Side-chain swaps in a nanobody against a phage tail protein

The target was a phage tail protein, or possibly one domain of it, from an unclassified Methylobacterium.

Target sequence: MLNLSPAPTEPTWIDLMEGVRLQIRPRSIVHILVSREAAGKAYIEERDAGLLDEASDLRATTAMVIRYARAVIADWSGIGDTNGDPAPVTPENVDALMARWDAYERFDQLVFTPALNANAGQSVDAAA

Starting nanobody (the binder), numbered sequentially along the chain: EVQLVESGGGLVQAGGSLRLSCVASGIIIEDSILAWYRQPPGNERDWVATIIGDKIGYADSVKGRFTVSRDNAKNTLYLQMNSLEPEDTATYYCWDLFYRIWGQGTLVTVSS

Predicted structure:
Amino acid sequence: MLNLSPAPTEPTWIDLMEGVRLQIRPRSIVHILVSREAAGKAYIEERDAGLLDEASDLRATTAMVIRYARAVIADWSGIGDTNGDPAPVTPENVDALMARWDAYERFDQLVFTPALNANAGQSVDAAA
Amino acid sequence: EVQLVESGGGLVQAGGSLRLSCVASGIIIEDSILAWYRQPPGNERDWVATIIGDKIGYADSVKGRFTVSRDNAKNTLYLQMNSLEPEDTATYYCWDLFYRIWGQGTLVTVSS
């Protein structure tokens, strides 16, 4: 059975790790679609270059997660620049955050993977 | 909830053919990026082919011998394997990029 629910309309704060919080925009199909586009481009570029290997899917899924982070992070606290001043949310600073293994892993677990699963109830598998 | 199930593996003589199936549930395969991979015994998993929309890419080792197709009405991905060689012996997996899931695999053994 497919149960319709109201979409979230307000950003929410999450604890990414000790001392670091992210404000996450409400879920949107557009955020998922732009992330899928980034993964697809990564695959096609490597395929066209003759470079596909087992790590290609990991690189594509990493691109997907990072692109999602760029799309949904609205604000944050506890992140500073090299001078110790608060770092603004920009694409470059999101990339820098996501270059950290611990931040990437936590974002994937807390934000990205739940977003993928939230859409499962609206697909054809809900008929099973 | 999201599931991929491969079938069609078995024992075949060199030069023979097999068709593998990957039945998907919980996703619409037409809208996804799907791939076939294979893992030879005792070796790493190797990429075989990827389908993205109407575009299909193949590893050099299988190009000309293997063909990917899909049946959207059955939500099923196929791998047609012709001119099989002993080096094609492996467990074959279906993989979906967007949900980052694998099927359980189907064993293909090619005897000389």
């Amino acid at each position: 059975m497919l149960n319709l629910s109201p979409a979230p309309t307000e950003p929410t704060w999450i604890d990414l790790m000790e001392g670091v919080r992210l404000q996450i925009r409400p879920r949107s199909i557009v955020h998922i679609l732009v992330s899928r586009e980034a993964a697809g481009k990564a695959y096609i570029e490597e395929r066209d270059a003759g470079l596909l290997d087992e790590a290609s899917d990991l690189r594509a899924t990493t691109a997907m997660v990072i692109r999602y982070a760029r799309a949904v992070i609205a604000d944050w606290s506890g992140i500073g620049d090299t001078n110790g001043d608060p770092a603004p949310v920009t694409p470059e600073n999101v990339d820098a955050l996501m270059a950290r293994w611990d931040a990437y892993e936590r974002f994937d677990q807390l934000v990205f993977t739940p977003a993928l699963n939230a859409n499962a109830g609206q697909s054809v598998d809900a008929a099973a | 909830e999201v599931q991929l199930v491969e079938s069609g593996g078995g024992l075949v003589q060199a030069g023979g053919s097999l068709r593998l199936s990957c039945v998907a549930s919980g996703i619409i395969i037409e809208d996804s990026i799907l791939a076939w991979y294979r893992q030879p015994p005792g070796n790493e998993r190797d990429w075989v082919a990827t389908i993205i929309g109407d575009k299909i890419g193949y590893a050099d080792s299988v190009k000309g011998r293997f063909t990917v197709s899909r049946d959207n009405a059955k939500n099923t991905l196929y791998l047609q394997m012709n001119s099989l060689e002993p080096e094609d012996t492996a467990t074959y997996y279906c993989w979906d990029l967007f949900y980052r899931i694998w099927g359980q695999g189907t064993l293909v053994t090619v005897s000389s």

All structures and binding outcomes described here were predicted by computation, and none was measured in an assay.

1. The first swap was R100N, in the binder's CDR3. R100 formed a salt bridge with target D108, hydrogen-bonded to target T113 and lay against target T61 and F112. Where R100N was made, predicted affinity slipped, and the starting design remained the running best. The variant could not be placed reliably on the target. Asparagine is short and neutral, so it probably could not replace arginine's reach or charge.

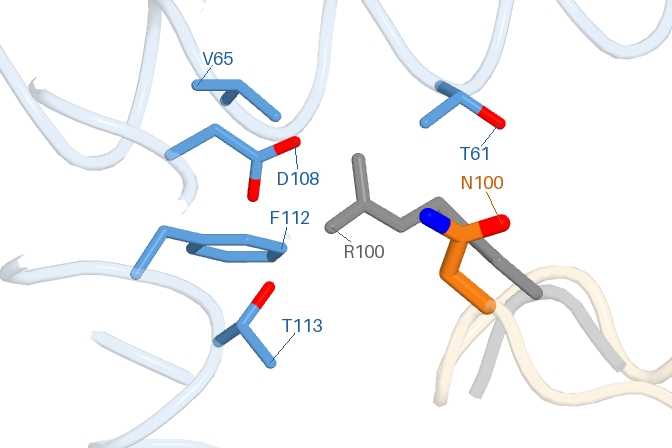
R100N near target T61, D108, F112 and T113, with the old side chain in gray, the new one in orange and target residues in blue. Dashes in these pictures mark polar contacts in a single prediction; the description keeps to bonds found in a majority of the models.

2. The next variant was I27E+L97Q. Binder I27, in CDR1, had no consistent target contact, while L97, in CDR3, rested on target M64. Introducing the pair gave a large decline in predicted binding, and it was dropped. No dependable bound structure emerged. A polar amide may be a poor partner for methionine, but the new charge at position 27 could also have contributed.

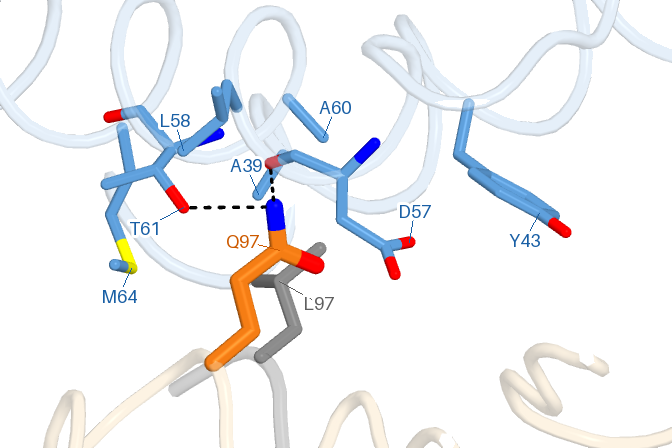
L97Q among target D57, A60, T61 and M64.

3. T50L+R100N changed binder T50, which sat in CDR2 against target Y43, along with the arginine that paired with target D108. Relative to the running best, predicted binding deteriorated sharply, and neither swap was kept. The binding position was again uncertain. The loss exceeded that from R100N alone, hinting that the bulkier leucine fitted poorly beside target Y43.

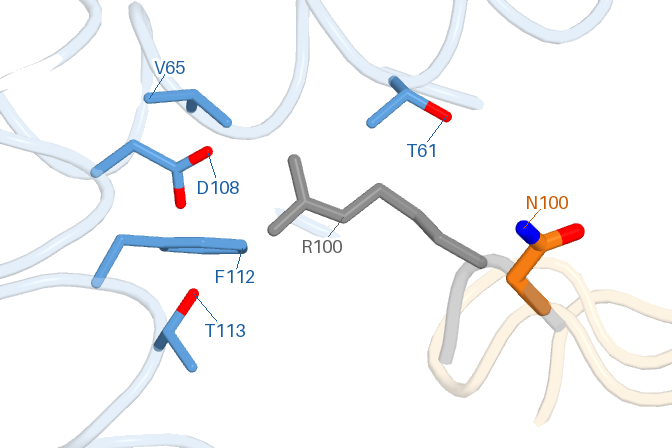
R100N with target T61, V65, D108, F112 and T113.

4. I52L+Y99N altered both CDR2 and CDR3. Binder I52 touched target I44, and binder Y99 only grazed target R36 and L116. The I52L+Y99N form was predicted to grip the target far more tightly and became the running best. Binder L52 covered target G40, Y43 and I44, while N99 stayed peripheral. Binder T50 gained contact with target D57, and backbone hydrogen bonds appeared from binder T50 to target Y43 and from binder I56 to target R47. Leucine may have seated CDR2 better along this helix, though the two swaps could not be credited separately.

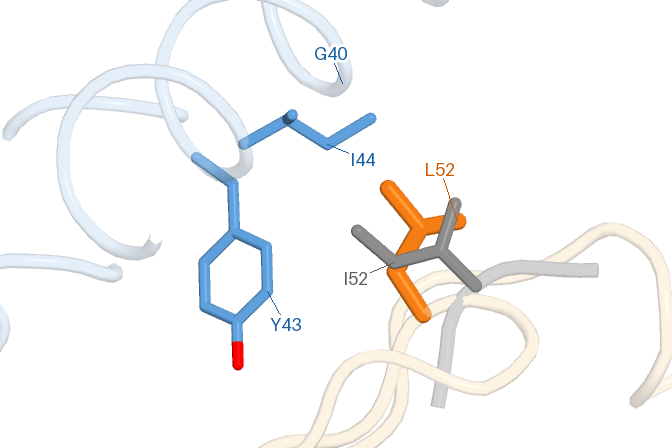
I52L beside target G40, Y43 and I44.

5. In I56V+R100L, the CDR2 residue replaced was I56, with its backbone hydrogen bond to target R47. Binder R100 at this stage engaged target D108, F112, T113 and L116. The predicted effect on binding was strongly unfavorable, and the pair was discarded. The model settled on no trustworthy arrangement. Leucine could suit the nonpolar target F112 and L116 but offers no salt bridge or side-chain hydrogen bond. That was a plausible cause, although I56V was not tested alone.

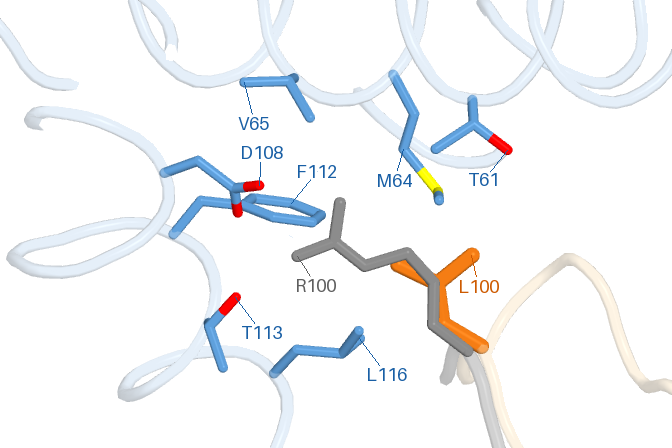
R100L near target D108, F112, T113 and L116.

6. R100N was next made in the I52L+Y99N background, where the arginine still bridged to target D108 and hydrogen-bonded to target T113. When it was modeled, the complex was greatly destabilized, and R100 was retained. No reliable placement was found. The added CDR2 contacts apparently could not make up for losing this CDR3 anchor.

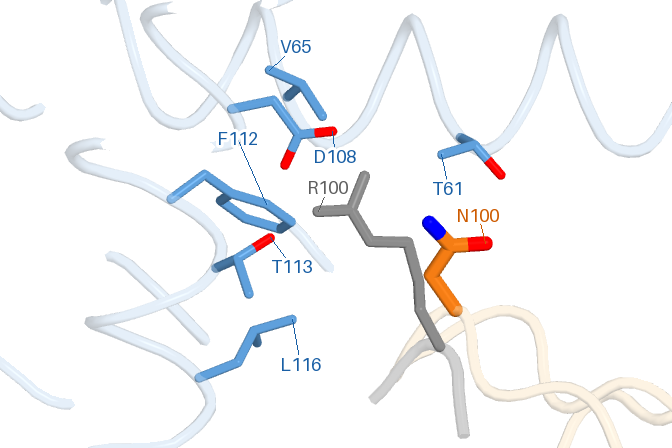
R100N shown with target D108, F112, T113 and L116.

7. N99P replaced a CDR3 residue that only brushed target R36, L116 and A120. Where N99P was made, predicted affinity fell steeply, so N99 stayed. The variant had no well-defined bound position. Such light contacts hardly explained the loss. More likely, proline's restricted backbone and missing amide hydrogen disturbed the loop that presented binder F98 and R100.

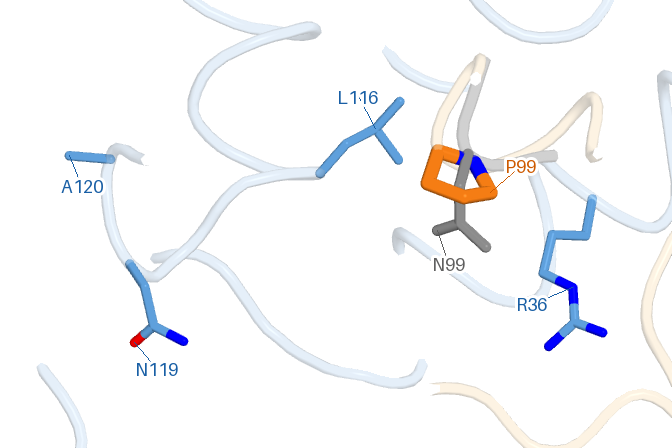
N99P near target R36, L116, N119 and A120.

8. F98P+R100M changed the residues on either side of binder N99. F98 lay against target R36 and A39, and R100 held target D108, F112, T113 and L116. Introducing both brought a large decline in predicted binding, and they were set aside. The complex could not be modeled with confidence. Methionine has much of arginine's length without its charge, while proline removes an aromatic ring and constrains the loop. Either change could have been responsible.

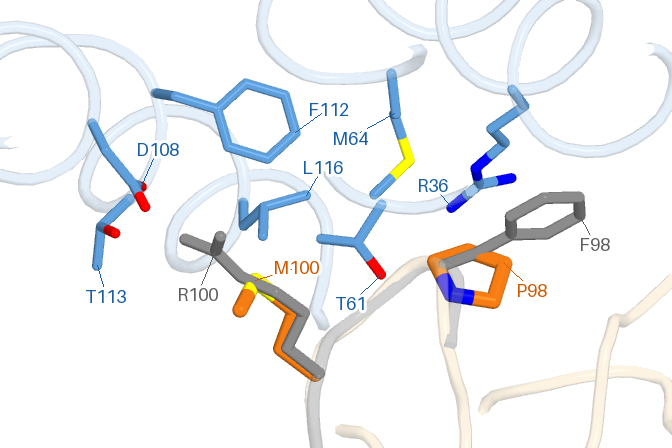
F98P+R100M laid onto the earlier design's pose, with target R36, D108, F112, T113 and L116.

9. L52N exchanged the CDR2 leucine that covered target G40, Y43 and I44. Relative to the running best, predicted binding deteriorated, and leucine was kept. Asparagine touched only target Y43. Binder I33 gained contact with that tyrosine and T50 formed a different hydrogen bond to it, but the backbone bonds from binder T50 and I56 disappeared, as did T50's contact with target D57. A small polar side chain seemed unable to cover this nonpolar patch and hold CDR2 in place.

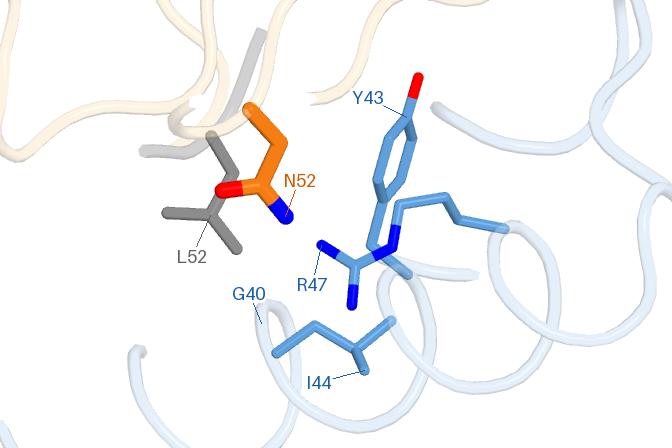
L52N beside target G40, Y43, I44 and R47.

10. I29V+L52Y paired a swap at CDR1 residue I29, which made no lasting target contact, with another at the leucine on target G40, Y43 and I44. This form was predicted to grip the target more tightly and became the running best. Binder V29 stayed clear of the interface, and Y52 covered the same patch as leucine. Glycine leaves room on a helix surface, which a broad ring may have filled more fully. Tyrosine was thus the likelier contributor, although it was not isolated from I29V.

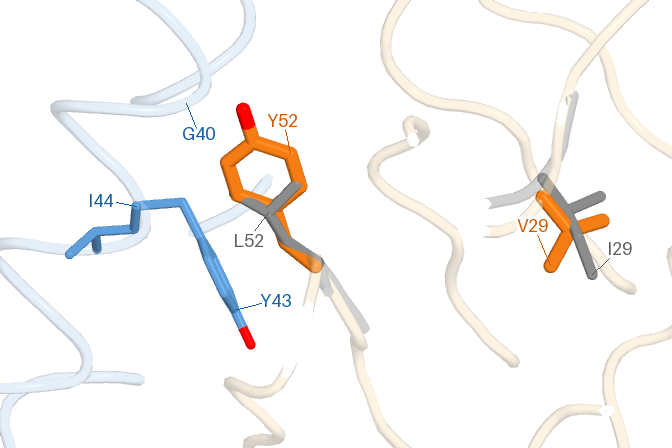
I29V+L52Y, with target G40, Y43 and I44.

11. R100H put an imidazole ring in place of the arginine that engaged target D108, F112, T113 and L116. Its predicted effect on binding was strongly unfavorable, and it was not adopted. Histidine kept only the contact with target L116, and a new contact between binder K55 and target I44 did not compensate. Histidine is shorter and mostly uncharged at neutral pH. Like the other replacements here, it probably lacked the required combination of length and positive charge.

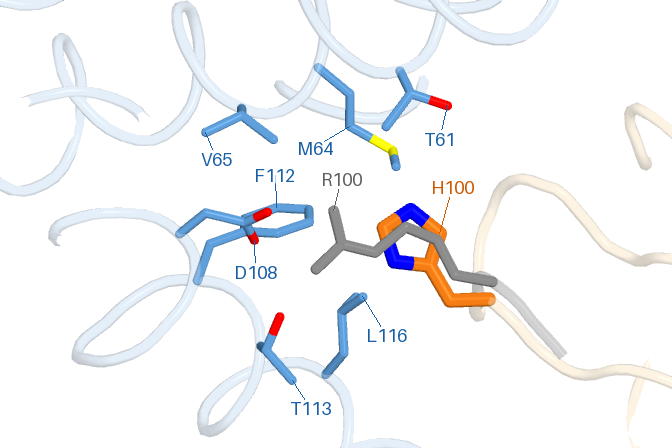
R100H among target D108, F112, T113 and L116.

12. N99D added a negative charge where binder N99 lightly touched target L116 and A120. When N99D was modeled, the stability of the complex was essentially unaffected, and the running best stood. Aspartate formed a salt bridge with target R36. At the edge of an interface, such a pairing may only repay the cost of taking water away from the charges.

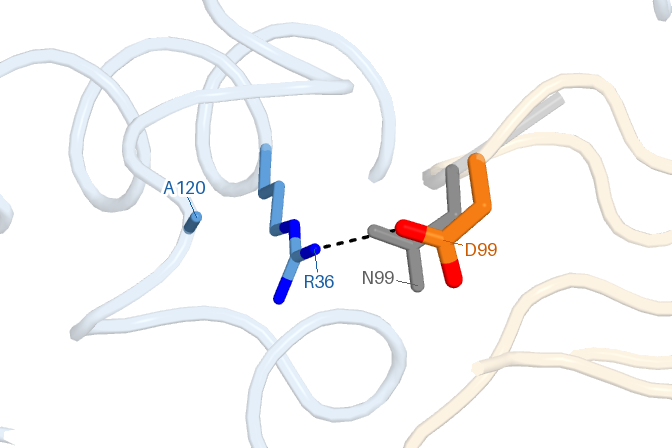
N99D with target R36 and A120.

13. I56Y+W95K involved binder I56, whose backbone bonded to target R47, and CDR3 residue W95, which rested on target D57. Where both swaps were made, predicted affinity slipped, and neither was carried forward. Binder Y56 preserved the backbone bond, K95 formed a salt bridge with target D57, and K55 gained contact with target I44. These contacts did not explain the decline, which could have come from either swap.

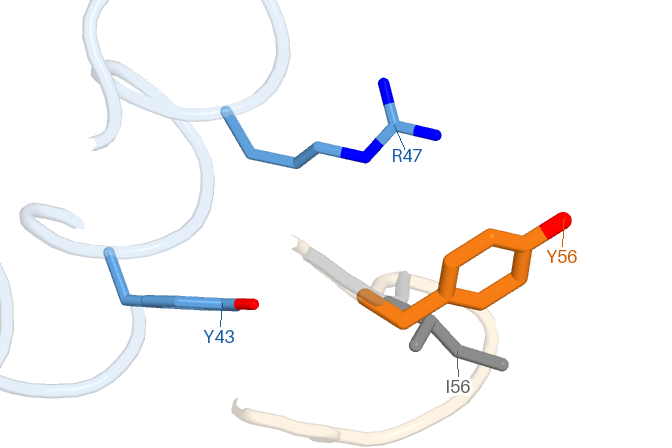
I56Y beside target Y43 and R47.

14. I56H+F98H placed histidines at binder I56, backbone-bonded to target R47, and binder F98, which lay on target R36 and A39. Introducing them gave a large decline in predicted binding, so both were dropped. Binder H56 lost the hydrogen bond and merely skimmed target R47 and L52. Binder H98 kept target R36 but lost A39. The more polar rings may have loosened both loops, though their shares could not be separated.

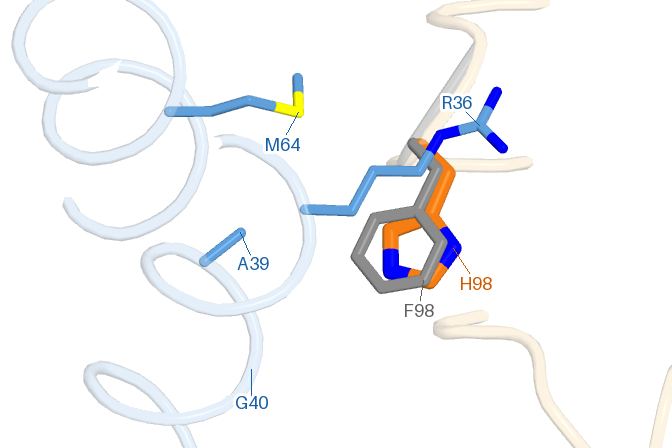
F98H near target R36, A39, G40 and M64.

15. I33Y enlarged a CDR1 residue that touched target A39. Relative to the running best, predicted binding improved, and this variant took its place. Binder Y33 lay against target Y43, D57 and A60 and hydrogen-bonded to D57. As the only swap, it could be credited with the gain. Its ring probably filled space between the helices bearing target Y43 and D57, while its hydroxyl suited the aspartate's carboxylate.

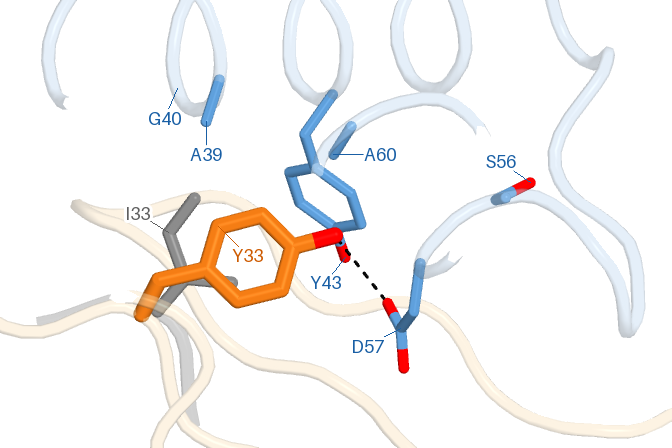
I33Y among target A39, Y43, D57 and A60.

16. Y52N+I56L changed two CDR2 residues: Y52, lying over target G40, Y43 and I44, and I56, backbone-bonded to target R47. This form was predicted to grip the target far less tightly and was discarded. Binder L56 kept its backbone bond. N52 touched target Y43 and hydrogen-bonded to the backbone of target G40, but left I44, and binder T50 lost its backbone bond to target Y43. As with L52N, reduced nonpolar coverage was the likely cause, although I56L may have added to it.

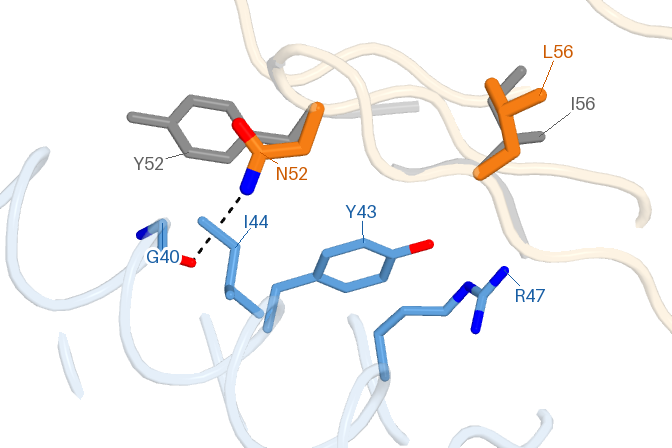
Y52N+I56L with target G40, Y43, I44 and R47.

17. N99Q lengthened binder N99, which in the running best now hydrogen-bonded to target R36. The predicted effect on binding was about null, and asparagine remained. Glutamine only brushed target R36 and L116, while binder L97 traded contact with target D57 for A60. Together with N99D, this suggested that the exact interaction with target R36 mattered little, provided the loop kept its shape.

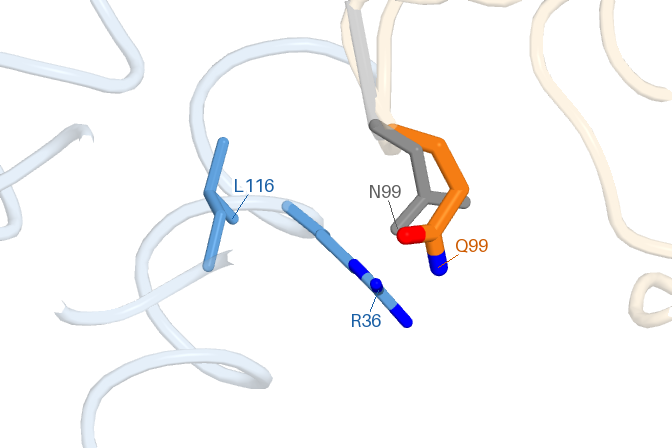
N99Q near target R36 and L116.

18. W95R replaced the CDR3 tryptophan resting on target D57. When W95R was modeled, the complex was about as stable as before, and the running best was unchanged. Despite its charge, arginine found no persistent target partner. Binder Y33 gained contact with target A39, and binder L97 gained target T61 while losing M64. The tryptophan's contact appeared dispensable in this background, perhaps because its neighbors could adjust.

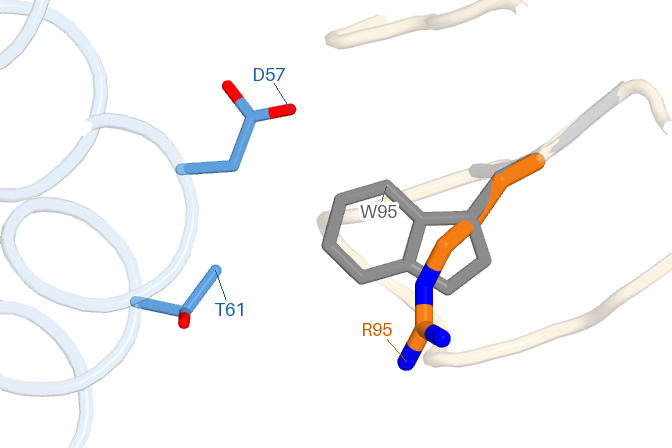
W95R with target D57 and T61.

19. Y52I+G53R changed binder Y52, on target G40, Y43 and I44, and its CDR2 neighbor G53, which had no regular target contact. Where these swaps were made, predicted affinity slipped, and they were not kept. Binder I52 still reached the same patch, while R53 only grazed target E37 and I44. Binder T50 lost its backbone bond to target Y43, and binder K55 lost a salt bridge with target D48 and sat near the like-charged target R47. Either the smaller side chain at 52 or the loss of glycine's flexibility may have shifted CDR2.

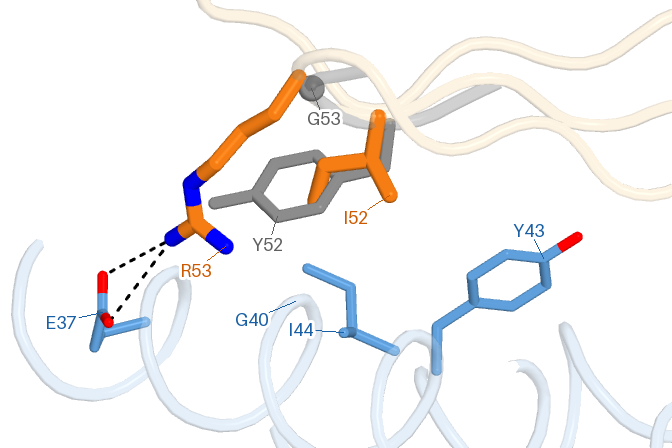
Y52I+G53R beside target E37, G40, Y43 and I44.

The best design overall was variant 15, which carried I29V+I33Y+I52Y+Y99N relative to the start. It was predicted to bind far better than the starting nanobody, with a confidently modeled interface.

Final sequence: EVQLVESGGGLVQAGGSLRLSCVASGIIVEDSYLAWYRQPPGNERDWVATIYGDKIGYADSVKGRFTVSRDNAKNTLYLQMNSLEPEDTATYYCWDLFNRIWGQGTLVTVSS

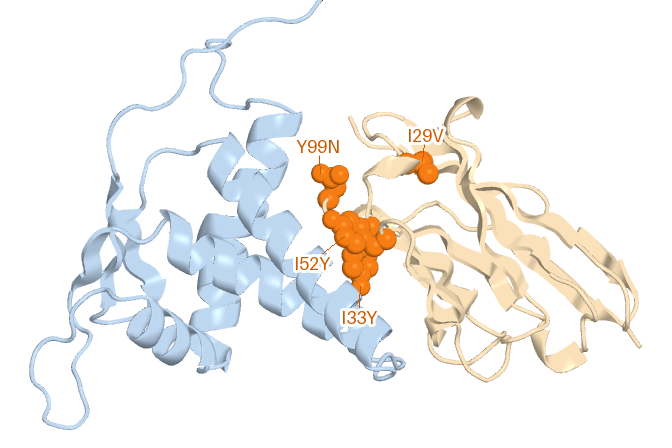
The final complex, with the target in pale blue, the binder in pale orange and the side chains that differ from the start as orange spheres.

The predictions favored arginine at binder position 100, where a long, positive side chain could pair with target D108, hydrogen-bond to T113 and lie along F112 and L116. They also favored a large, mostly nonpolar residue at binder position 52 over target G40, Y43 and I44, with tyrosine in the best design. Tyrosine at binder position 33 supplied both packing and a hydrogen bond to target D57.

Around these positions, the favored design kept backbone hydrogen bonds from binder T50, K55, I56 and G57 to target Y43 and R47, plus the salt bridge from binder K55 to target D48. It also retained binder L97 on target M64 and binder F98 on target R36, although these were only ever changed alongside other residues. Binder position 99 accepted asparagine, aspartate or glutamine, and position 95 accepted tryptophan or arginine.

The predictions argued against replacing R100, putting proline at 99 or placing a small polar residue at 52. New salt bridges to target R36 or D57 came with no predicted gain. The better designs instead combined fuller packing around target Y43 with an intact arginine at target D108.